# A nanobody against a bacterial HIT domain-containing protein

The starting design is a 112-residue nanobody whose CDR2 loop lies along a strand of its target, a bacterial HIT domain-containing protein. CDR3 and the framework rest against a neighbouring helix. All structures and binding effects here come from computation, not experiment.

Target: MTCIFCQILARELPGEILYEDEDLGVIRDVNPEAPVHLLIIPKRHFDSMNSLDEKTAQIAAKMFLAAKKMAEAHGIQSGYKVLINNGMGAGQQVRHLHMHLMGGWERRQGRR

Starting nanobody: EVQLVESGGGLVQAGGSLRLSCVASGINSSMGFVAWYRQPPGNERDWVATIGIRSTAFADSVKGRFTVSRDNAKNTLYLQMNSLEPEDTATYYCWDVFKDIWGQGTLVTVSS

In silico complex, binder last:
């Protein structure tokens, strides 16, 4: 596989892997746009949402649950965004389906 | 069935240190993906720290003072708490995020 996300999850490239199960992995974005910026990535390679079908679409439910759990595990459950850039025309830079989880702006406004 | 048990709490003077343990036990038990939370007296539970496979995260209020580590042979996670302040007074819980299992908690009291 030549996909960077596949290689990171296979430990062939370095990456800040937070969580992994049978279906997906969670890593920190190397160029964060928020105080908490995680990537939720199916282990199976899908180029984008366009590669999903009825048999594989259940991965989306697992990705949403993982996003909720990761938000709780980072104390941002009161406010976070999830985003999928689907296709290069929408800013997808790695051709492997992934969901951005971003939050923590209010956390940084208070005392440390 | 998996159970989480925290230990290591107690009374400590401000500026002091404590090390908390979270042990997973039970038949065929293994430590899952775990976060530390704390509940100050009369308040809601607050997120403290999360230990991932190759990455950790800390609440801003404890960053630089608390560290986490794992002993896989003992199925144990540690929360090392340094430079303790009275605001750190709370019952500390470990939480297996995906199994949704909480330990019973260990009380930490920091005197001024």
């Amino acid at each position: 596989m030549t996909c960077i996300f596949c290689q990171i999850l296979a430990r062939e490239l370095p990456g800040e892997i937070l969580y992994e199960d049978e279906d997906l992995g969670v890593i920190r974005d190397v160029n964060p746009e928020a105080p908490v910026h995680l990537l939720i990535i199916p282990k199976r390679h899908f180029d984008s949402m366009n590669s999903l079908d009825e048999k594989t679409a259940q991965i989306a439910a697992k990705m949403f649950l993982a996003a909720k759990k990761m938000a709780e595990a980072h104390g941002i459950q009161s406010g976070y965004k999830v985003l999928i850039n689907n296709g290069m025309g929408a800013g997808q830079q790695v051709r492997h389906l992934h969901m951005h989880l971003m939050g923590g702006w209010e956390r940084r406004q208070g005392r440390r | 069935e998996v159970q989480l048990v925290e230990s290591g709490g107690g009374l400590v003077q401000a500026g002091g240190s404590l090390r908390l343990s979270c042990v997973a036990s039970g038949i065929n038990s293994s430590m899952g993906f775990v976060a530390w939370y704390r509940q100050p007296p009369g308040n809601e539970r607050d997120w403290v720290a999360t230990i991932g496979i190759r990455s950790t995260a800390f609440a801003d209020s404890v960053k630089g003072r608390f560290t986490v580590s794992r002993d896989n042979a003992k199925n144990t996670l540690y929360l090392q708490m340094n430079s303790l302040e009275p605001e750190d007074t709370a019952t500390y819980y470990c939480w297996d995020v995906f199994k949704d299992i909480w330990g019973q908690g260990t009380l930490v009291t920091v005197s001024s």

Numbering runs sequentially along each chain, not by an antibody scheme. Replacements are always in the binder, and each candidate is built on and compared with the best design so far.

## CDR2 and the target's strand edge

Problem: Binder S55 hydrogen-bonds to target E16 and R28, while A57 only grazes target R28 and H74. What does S55A/A57D do?

Solution: The pair is predicted to improve binding and is kept. A55 gives up the hydrogen bonds but still packs on target E16 and L18. D57 forms a salt bridge with target R28 and a hydrogen bond to H74. That charge pairing plausibly helps, though neither replacement is tested alone.

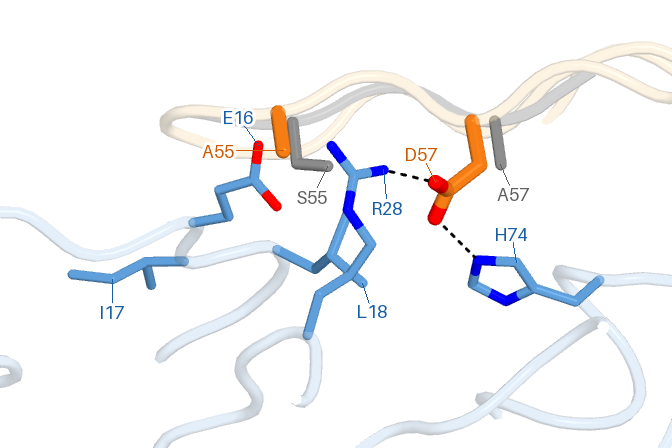
S55A/A57D near target E16, L18, R28 and H74, with old side chains gray, new ones orange and target residues blue. The close-ups each come from a single predicted structure, whose polar contacts are dashed; some don't hold up in repeat predictions, and the text doesn't count them.

Problem: Binder G52 lightly brushes target I17 and L18. How does G52S fare?

Solution: Predicted binding is much weaker, so glycine stays. S52 packs on target L18, but binder I53 loses its packing and backbone hydrogen bond with target I17. Even a small side chain seems to disturb the close fit of the two backbones.

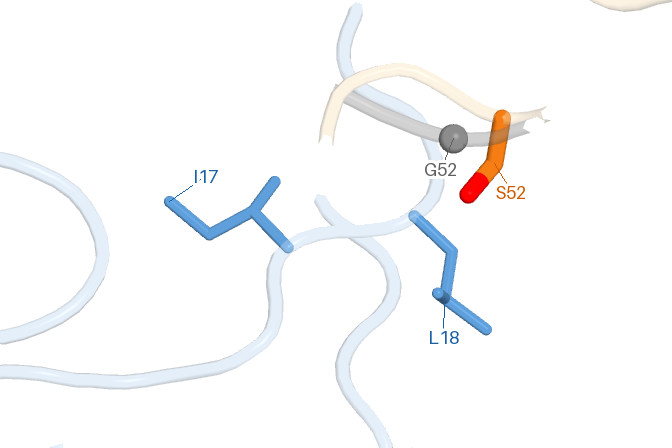
G52S beside target I17 and L18.

Problem: Binder R54 makes a backbone hydrogen bond with target I17 and lies near target R11. What follows from R54Q?

Solution: Predicted binding is stronger, and Q54 is carried forward. It keeps the backbone bond, adds a side-chain hydrogen bond to the backbone of target I17, and packs on E16 and I17. The neutral amide probably both relieves repulsion from R11 and suits the exposed backbone.

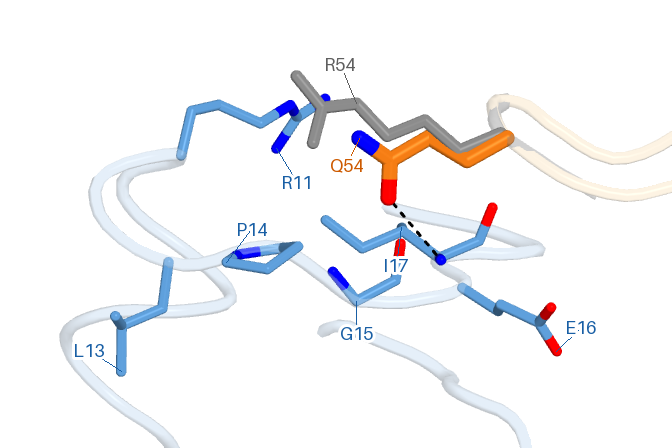
R54Q with target R11, E16 and I17.

## CDR1 and the surrounding contact surface

Problem: Binder S29, in CDR1, has no steady contact with the target. Does S29V matter?

Solution: Predicted binding is essentially unchanged, and the candidate is set aside. V29 also stays clear of the target, and the contacts gained and lost elsewhere appear to balance.

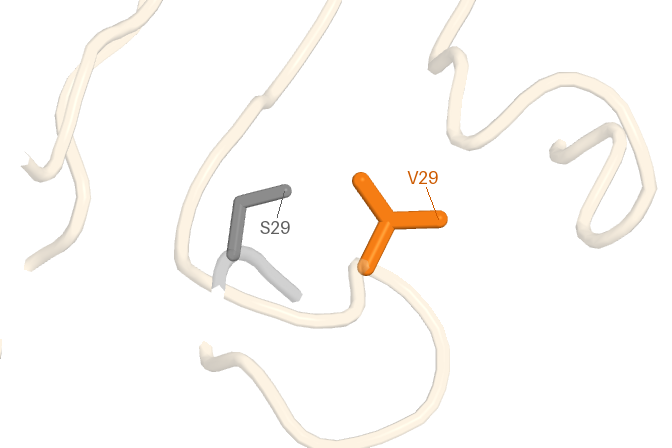
S29V, with the old binder laid onto the new pose and no target residue close enough to draw.

Problem: Binder Q54 packs on target E16 and I17 and bonds to the I17 backbone, A59 skims target R107, and W95 packs on target E72. What about Q54L/A59Y/W95T?

Solution: This set is predicted to impair binding severely and is dropped. L54 loses the side-chain hydrogen bond and the E16 contact, while Y59 and T95 find no steady partner. Binder D100 gains a salt bridge with target K69 but also nears the like-charged E72. The losses at 54 and 95 may both contribute.

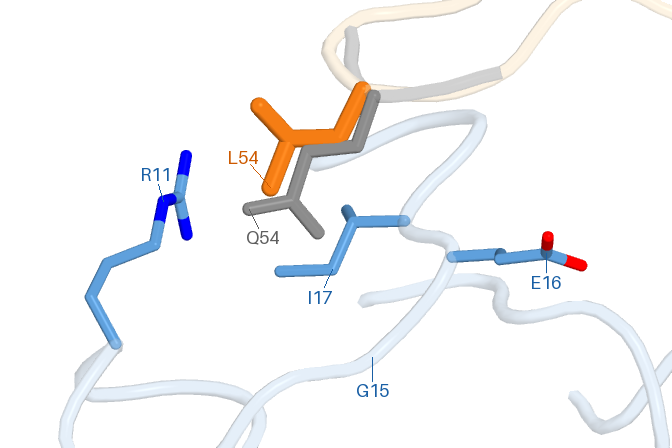
Q54L with target R11, E16 and I17.

Problem: Binder A35 grazes target A73, T50 bonds to the A73 backbone, T56 bonds through its backbone to target R28, and D57 pairs with R28 and H74. How does A35W/T50N/T56W/D57N compare?

Solution: Predicted binding is far weaker, and the set is discarded. No reliable pose emerges, so new contacts cannot be read. Added bulk and removal of the charge facing target R28 are possible causes.

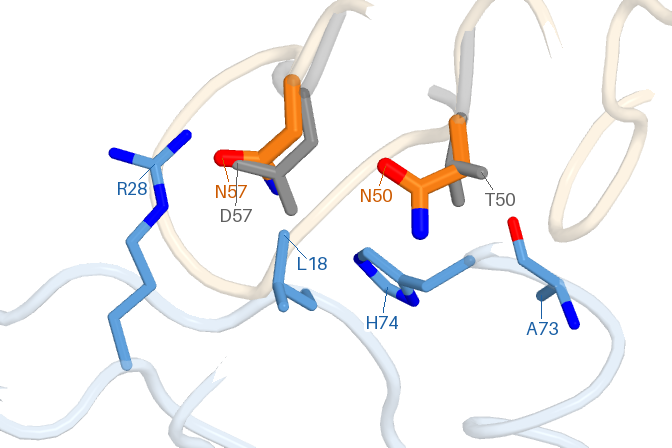
D57N and T50N laid onto the earlier design's pose, near target L18, R28, A73 and H74.

Problem: Binder F33 and F98 pack on target Y19 and M70, with F98 also on K69, which binder D100 just reaches. What does F33Y/F98W/D100Q bring?

Solution: It is predicted to impair binding greatly and is not kept. Y33 hydrogen-bonds to target H74, W98 to Y19, and Q100 to E72. However, backbone bonds from binder I53 to target I17 and from binder V97 to target K69 disappear. The larger rings may push the loops out of place.

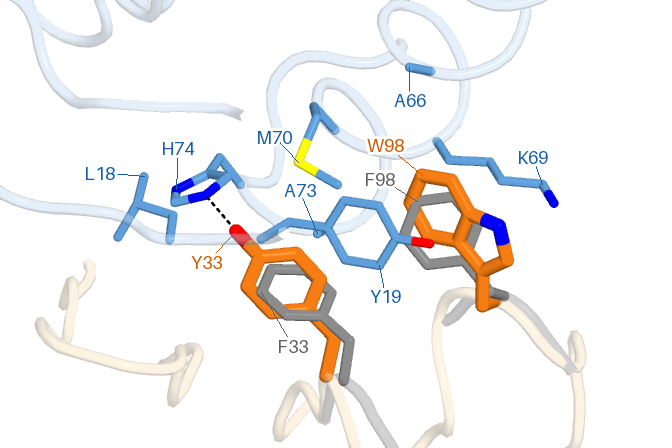
F33Y/F98W among target L18, Y19, K69, M70 and H74.

Problem: Binder G52 sits lightly against target I17 and L18, and D100 against target K69. What is the effect of G52R/D100P?

Solution: Predicted binding is much weaker, with no dependable pose, and the pair is dropped. Since serine alone is costly at 52, arginine probably crowds that site, although proline could also distort CDR3.

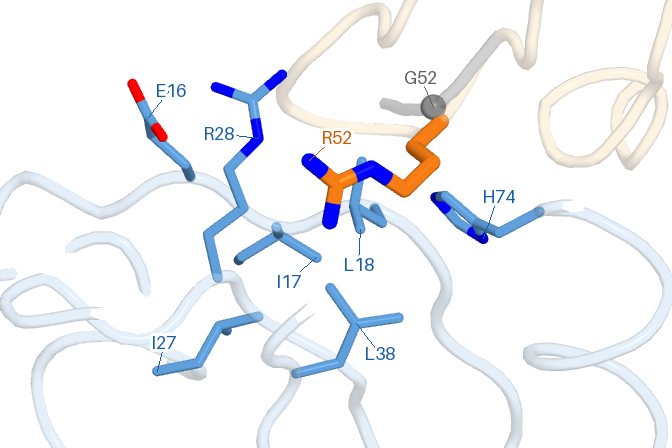
G52R laid onto the earlier design's pose, near target I17, L18, R28 and H74.

Problem: Binder F33 packs on target Y19 and M70, while F58 and K99 have no lasting target contact. How does F33L/F58I/K99N do?

Solution: The trio is predicted to improve binding and becomes the best design so far. L33 reaches target L18 as well as Y19 and M70, and binder Y37 regains a hydrogen bond to target Q77. Leucine may fit this nonpolar patch better, but I58 and N99, though still out of contact, could act indirectly.

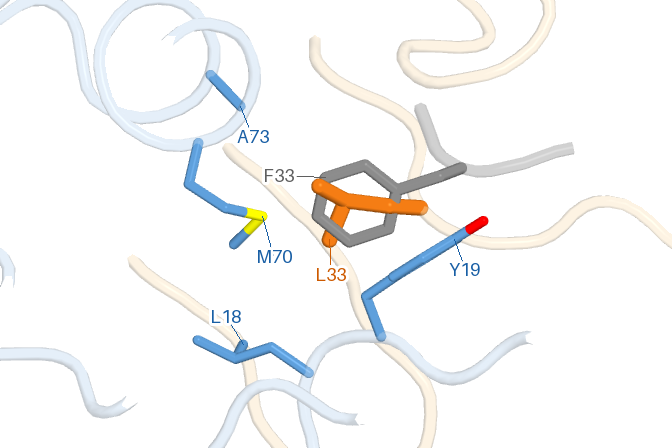
F33L against target L18, Y19, M70 and A73.

## CDR3 and CDR2 across the target's helix and strand

Problem: Binder T50 bonds to the backbone of target A73, D57 pairs with target R28 and H74, and I58 has no steady partner. F98 packs on target Y19, A66, K69 and M70. What happens with T50Y/D57Y/I58V/F98L?

Solution: Predicted binding is far weaker, so none is retained. Y50 bonds to the backbone of target L18 instead, Y57 trades the salt bridge and hydrogen bond for packing, and L98 touches only target Y19. Lost charge pairing and reduced coverage of the helix are both plausible costs.

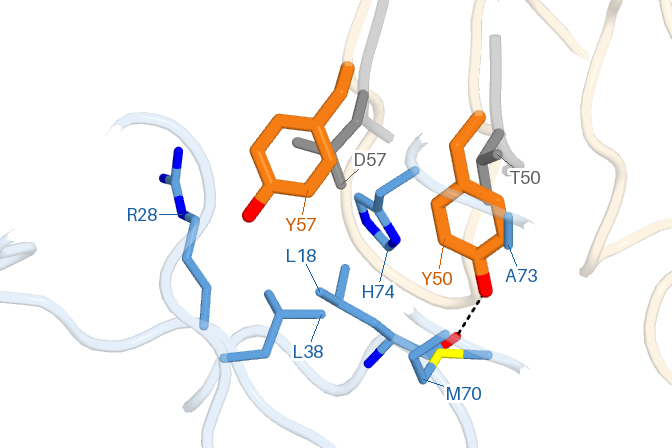
D57Y and T50Y near target L18, R28, A73 and H74.

Problem: Binder F98 lies against target Y19, A66, K69 and M70. How does F98M compare on its own?

Solution: Methionine is predicted to impair binding, and phenylalanine stays. M98 keeps target Y19 and K69 but loses A66 and M70. A flexible chain probably fills this site less well than the flat phenyl ring.

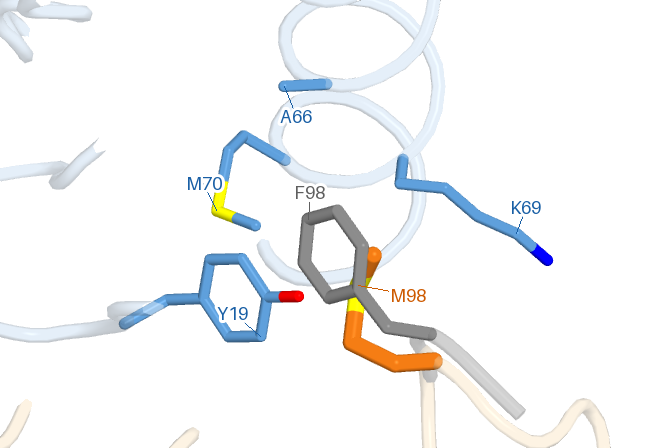
F98M with target Y19, A66, K69 and M70.

Problem: Binder A55 packs on target E16 and L18, and F98 spans target Y19, A66, K69 and M70. What does A55L/F98Y change?

Solution: Predicted binding is weaker, and the pair is set aside. Y98 loses target A66. L55 reaches target R28, but the backbone bonds from binder I53 to target I17 and binder T56 to R28 are lost. Leucine may crowd CDR2, or the added hydroxyl may fit poorly at 98.

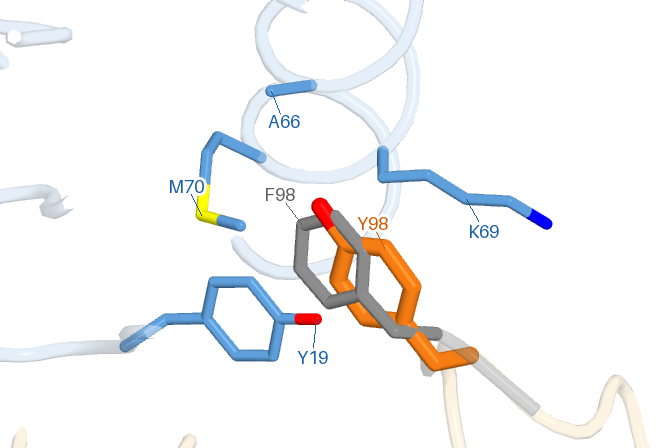
F98Y with target Y19, A66, K69 and M70.

## CDR2 and its neighbouring loops

Problem: Binder N28 and S29 lack steady target contacts. I53 makes backbone bonds with target I17 and L18 and packs on I17, Y19 and E20. What about N28D/S29V/I53L?

Solution: The set is predicted to leave binding about the same and is not adopted. D28 and V29 remain out of contact. L53 keeps the backbone bond to target L18 and packing on I17 and Y19, which appears sufficient here.

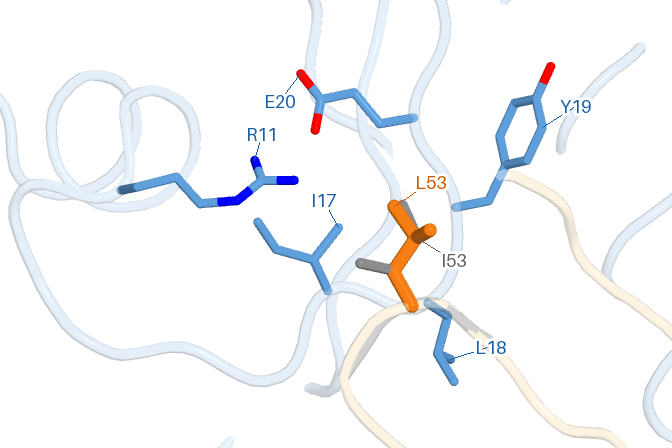
I53L near target I17, L18, Y19 and E20.

Problem: Binder Q54 engages target E16 and I17, I58 has no steady contact, and W95 rests on target E72. How does Q54M/I58W/W95E fare?

Solution: It is predicted to impair binding sharply and is dropped. M54 lacks glutamine's side-chain hydrogen bond, W58 finds no partner, and E95 puts a negative charge beside target E72. Repulsion and lost contacts are likely causes, but their shares cannot be separated.

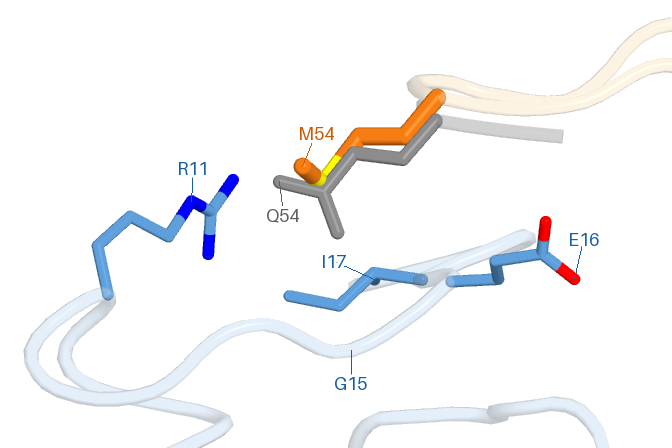
Q54M with target R11, E16 and I17.

Problem: Binder I53 packs on target I17, Y19 and E20, with backbone bonds to I17 and L18. What does I53L do alone?

Solution: Predicted binding hardly moves, so I53 stays. L53 adds packing on target L18 but loses the backbone bond with I17. The two nonpolar isomers seem about equally suited to this surface.

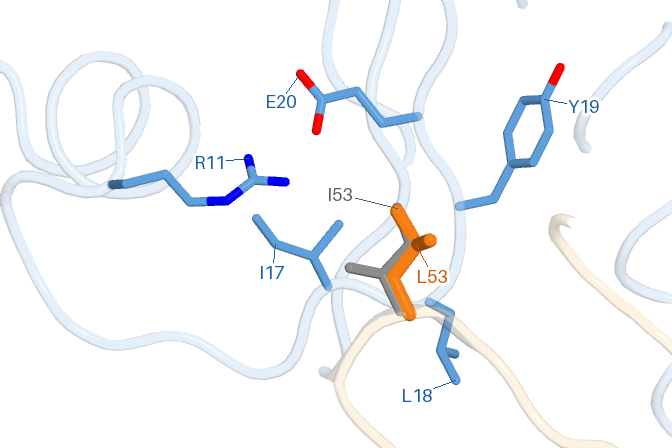
I53L alone, beside target I17, L18, Y19 and E20.

Problem: Binder L33 packs on target L18, Y19 and M70, A55 packs on target E16 and L18, and I58 has no steady partner. What follows from L33V/A55P/I58Y?

Solution: Predicted binding is much weaker, and the set is discarded. V33 no longer reaches target L18, and Y58 stays out of contact. P55 touches target R28, but binder Q54 loses its packing and binder T56 its backbone bond to R28. Proline may reshape the CDR2 turn, though it is not tested alone.

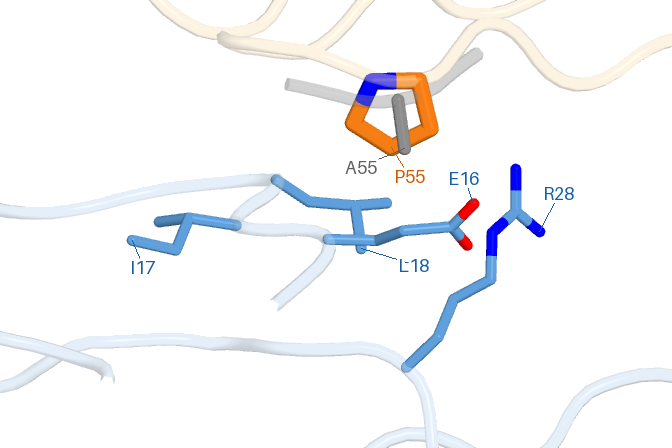
A55P near target E16, I17, L18 and R28.

Problem: Binder L33, G52 and A55 all border target L18, and D57 pairs with target R28 and H74. How does L33R/G52L/A55G/D57Y compare?

Solution: These replacements are predicted to impair binding heavily and are dropped. The pose is too uncertain to give contacts. A charge in the nonpolar patch, crowding at 52 and removal of the salt-bridging aspartate could each be responsible.

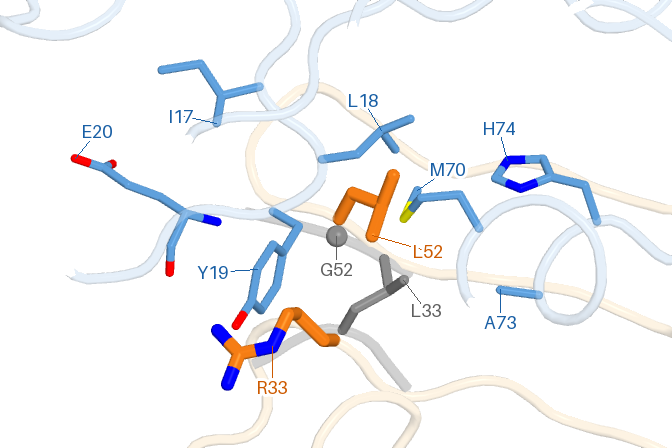
L33R and G52L laid onto the earlier design's pose, near target I17, L18, Y19 and M70.

Problem: Binder L33 rests on target L18, Y19 and M70, A55 on target E16 and L18, and T56 bonds through its backbone to target R28. What does L33D/A55Y/T56Q do?

Solution: Predicted binding is far weaker, and the set is not kept. Again no trustworthy pose is found. Burying aspartate against nonpolar residues is probably costly, and tyrosine may be too large for 55.

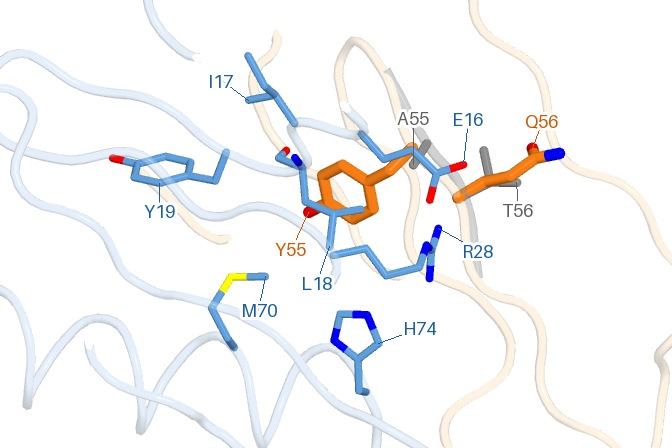
A55Y and T56Q laid onto the earlier design's pose, near target E16, L18 and R28.

Problem: Binder S29, M31 and G32 make no steady target contact, while I53 lies along target I17 to E20. What is the effect of S29V/M31K/G32L/I53L?

Solution: Predicted binding is stronger, and all four are kept. L53 packs along the same stretch, with a backbone bond to target L18, while the CDR1 residues remain out of contact. S29V and I53L each made little difference alone, which points to M31K, G32L or the combination. The contacts do not explain the gain.

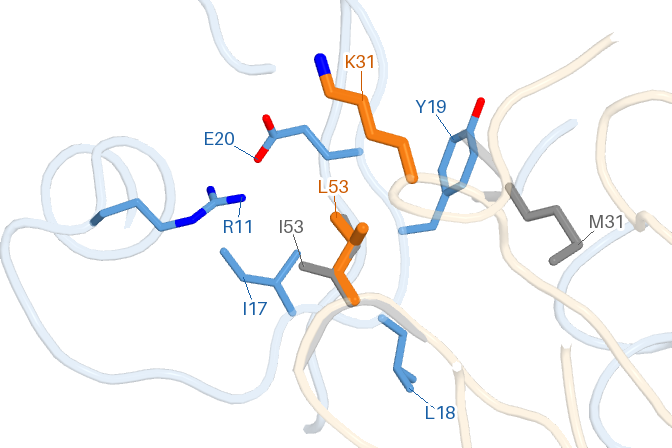
I53L and M31K, with target I17, L18, Y19 and E20 drawn.

## The whole interface

This last candidate is the best overall, with a confidently modelled interface and far stronger predicted binding than the start. It carries S55A/A57D, R54Q, F33L/F58I/K99N and S29V/M31K/G32L/I53L.

Final nanobody: EVQLVESGGGLVQAGGSLRLSCVASGINVSKLLVAWYRQPPGNERDWVATIGLQATDIADSVKGRFTVSRDNAKNTLYLQMNSLEPEDTATYYCWDVFNDIWGQGTLVTVSS

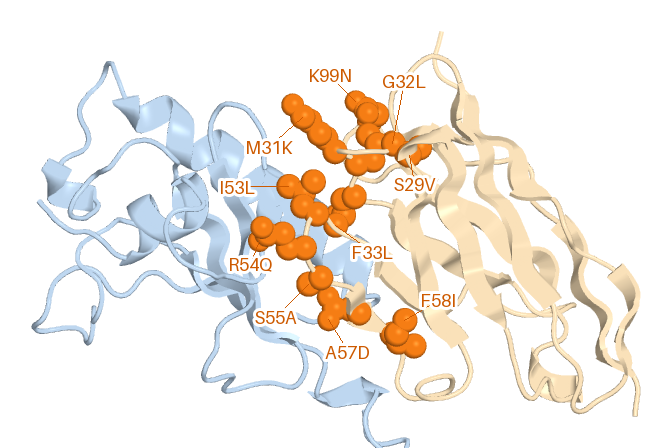
The final complex, with the target pale blue, the binder pale orange and side chains that differ from the start as orange spheres.

The predictions favor a CDR2 that pairs closely with the backbone of target I17 and L18. That means glycine at binder 52, isoleucine or leucine at 53, neutral polar glutamine at 54 and a small residue such as alanine at 55. Aspartate at 57 complements target R28 and H74.

On the nonpolar patch around target L18, Y19 and M70, they favor leucine at binder 33 and phenylalanine at 98. Binder Y37, W47, T50, W95 and V97 hold the target's helix from K69 to H74, although none is varied alone.

The clearest things to avoid are a side chain at binder 52, a positive charge near target R11 and methionine in place of binder F98. Combined replacements also argue, less firmly, against charge at 33, bulk or proline at 55, an acid facing target E72, and gaining side-chain contacts at the expense of backbone hydrogen bonds.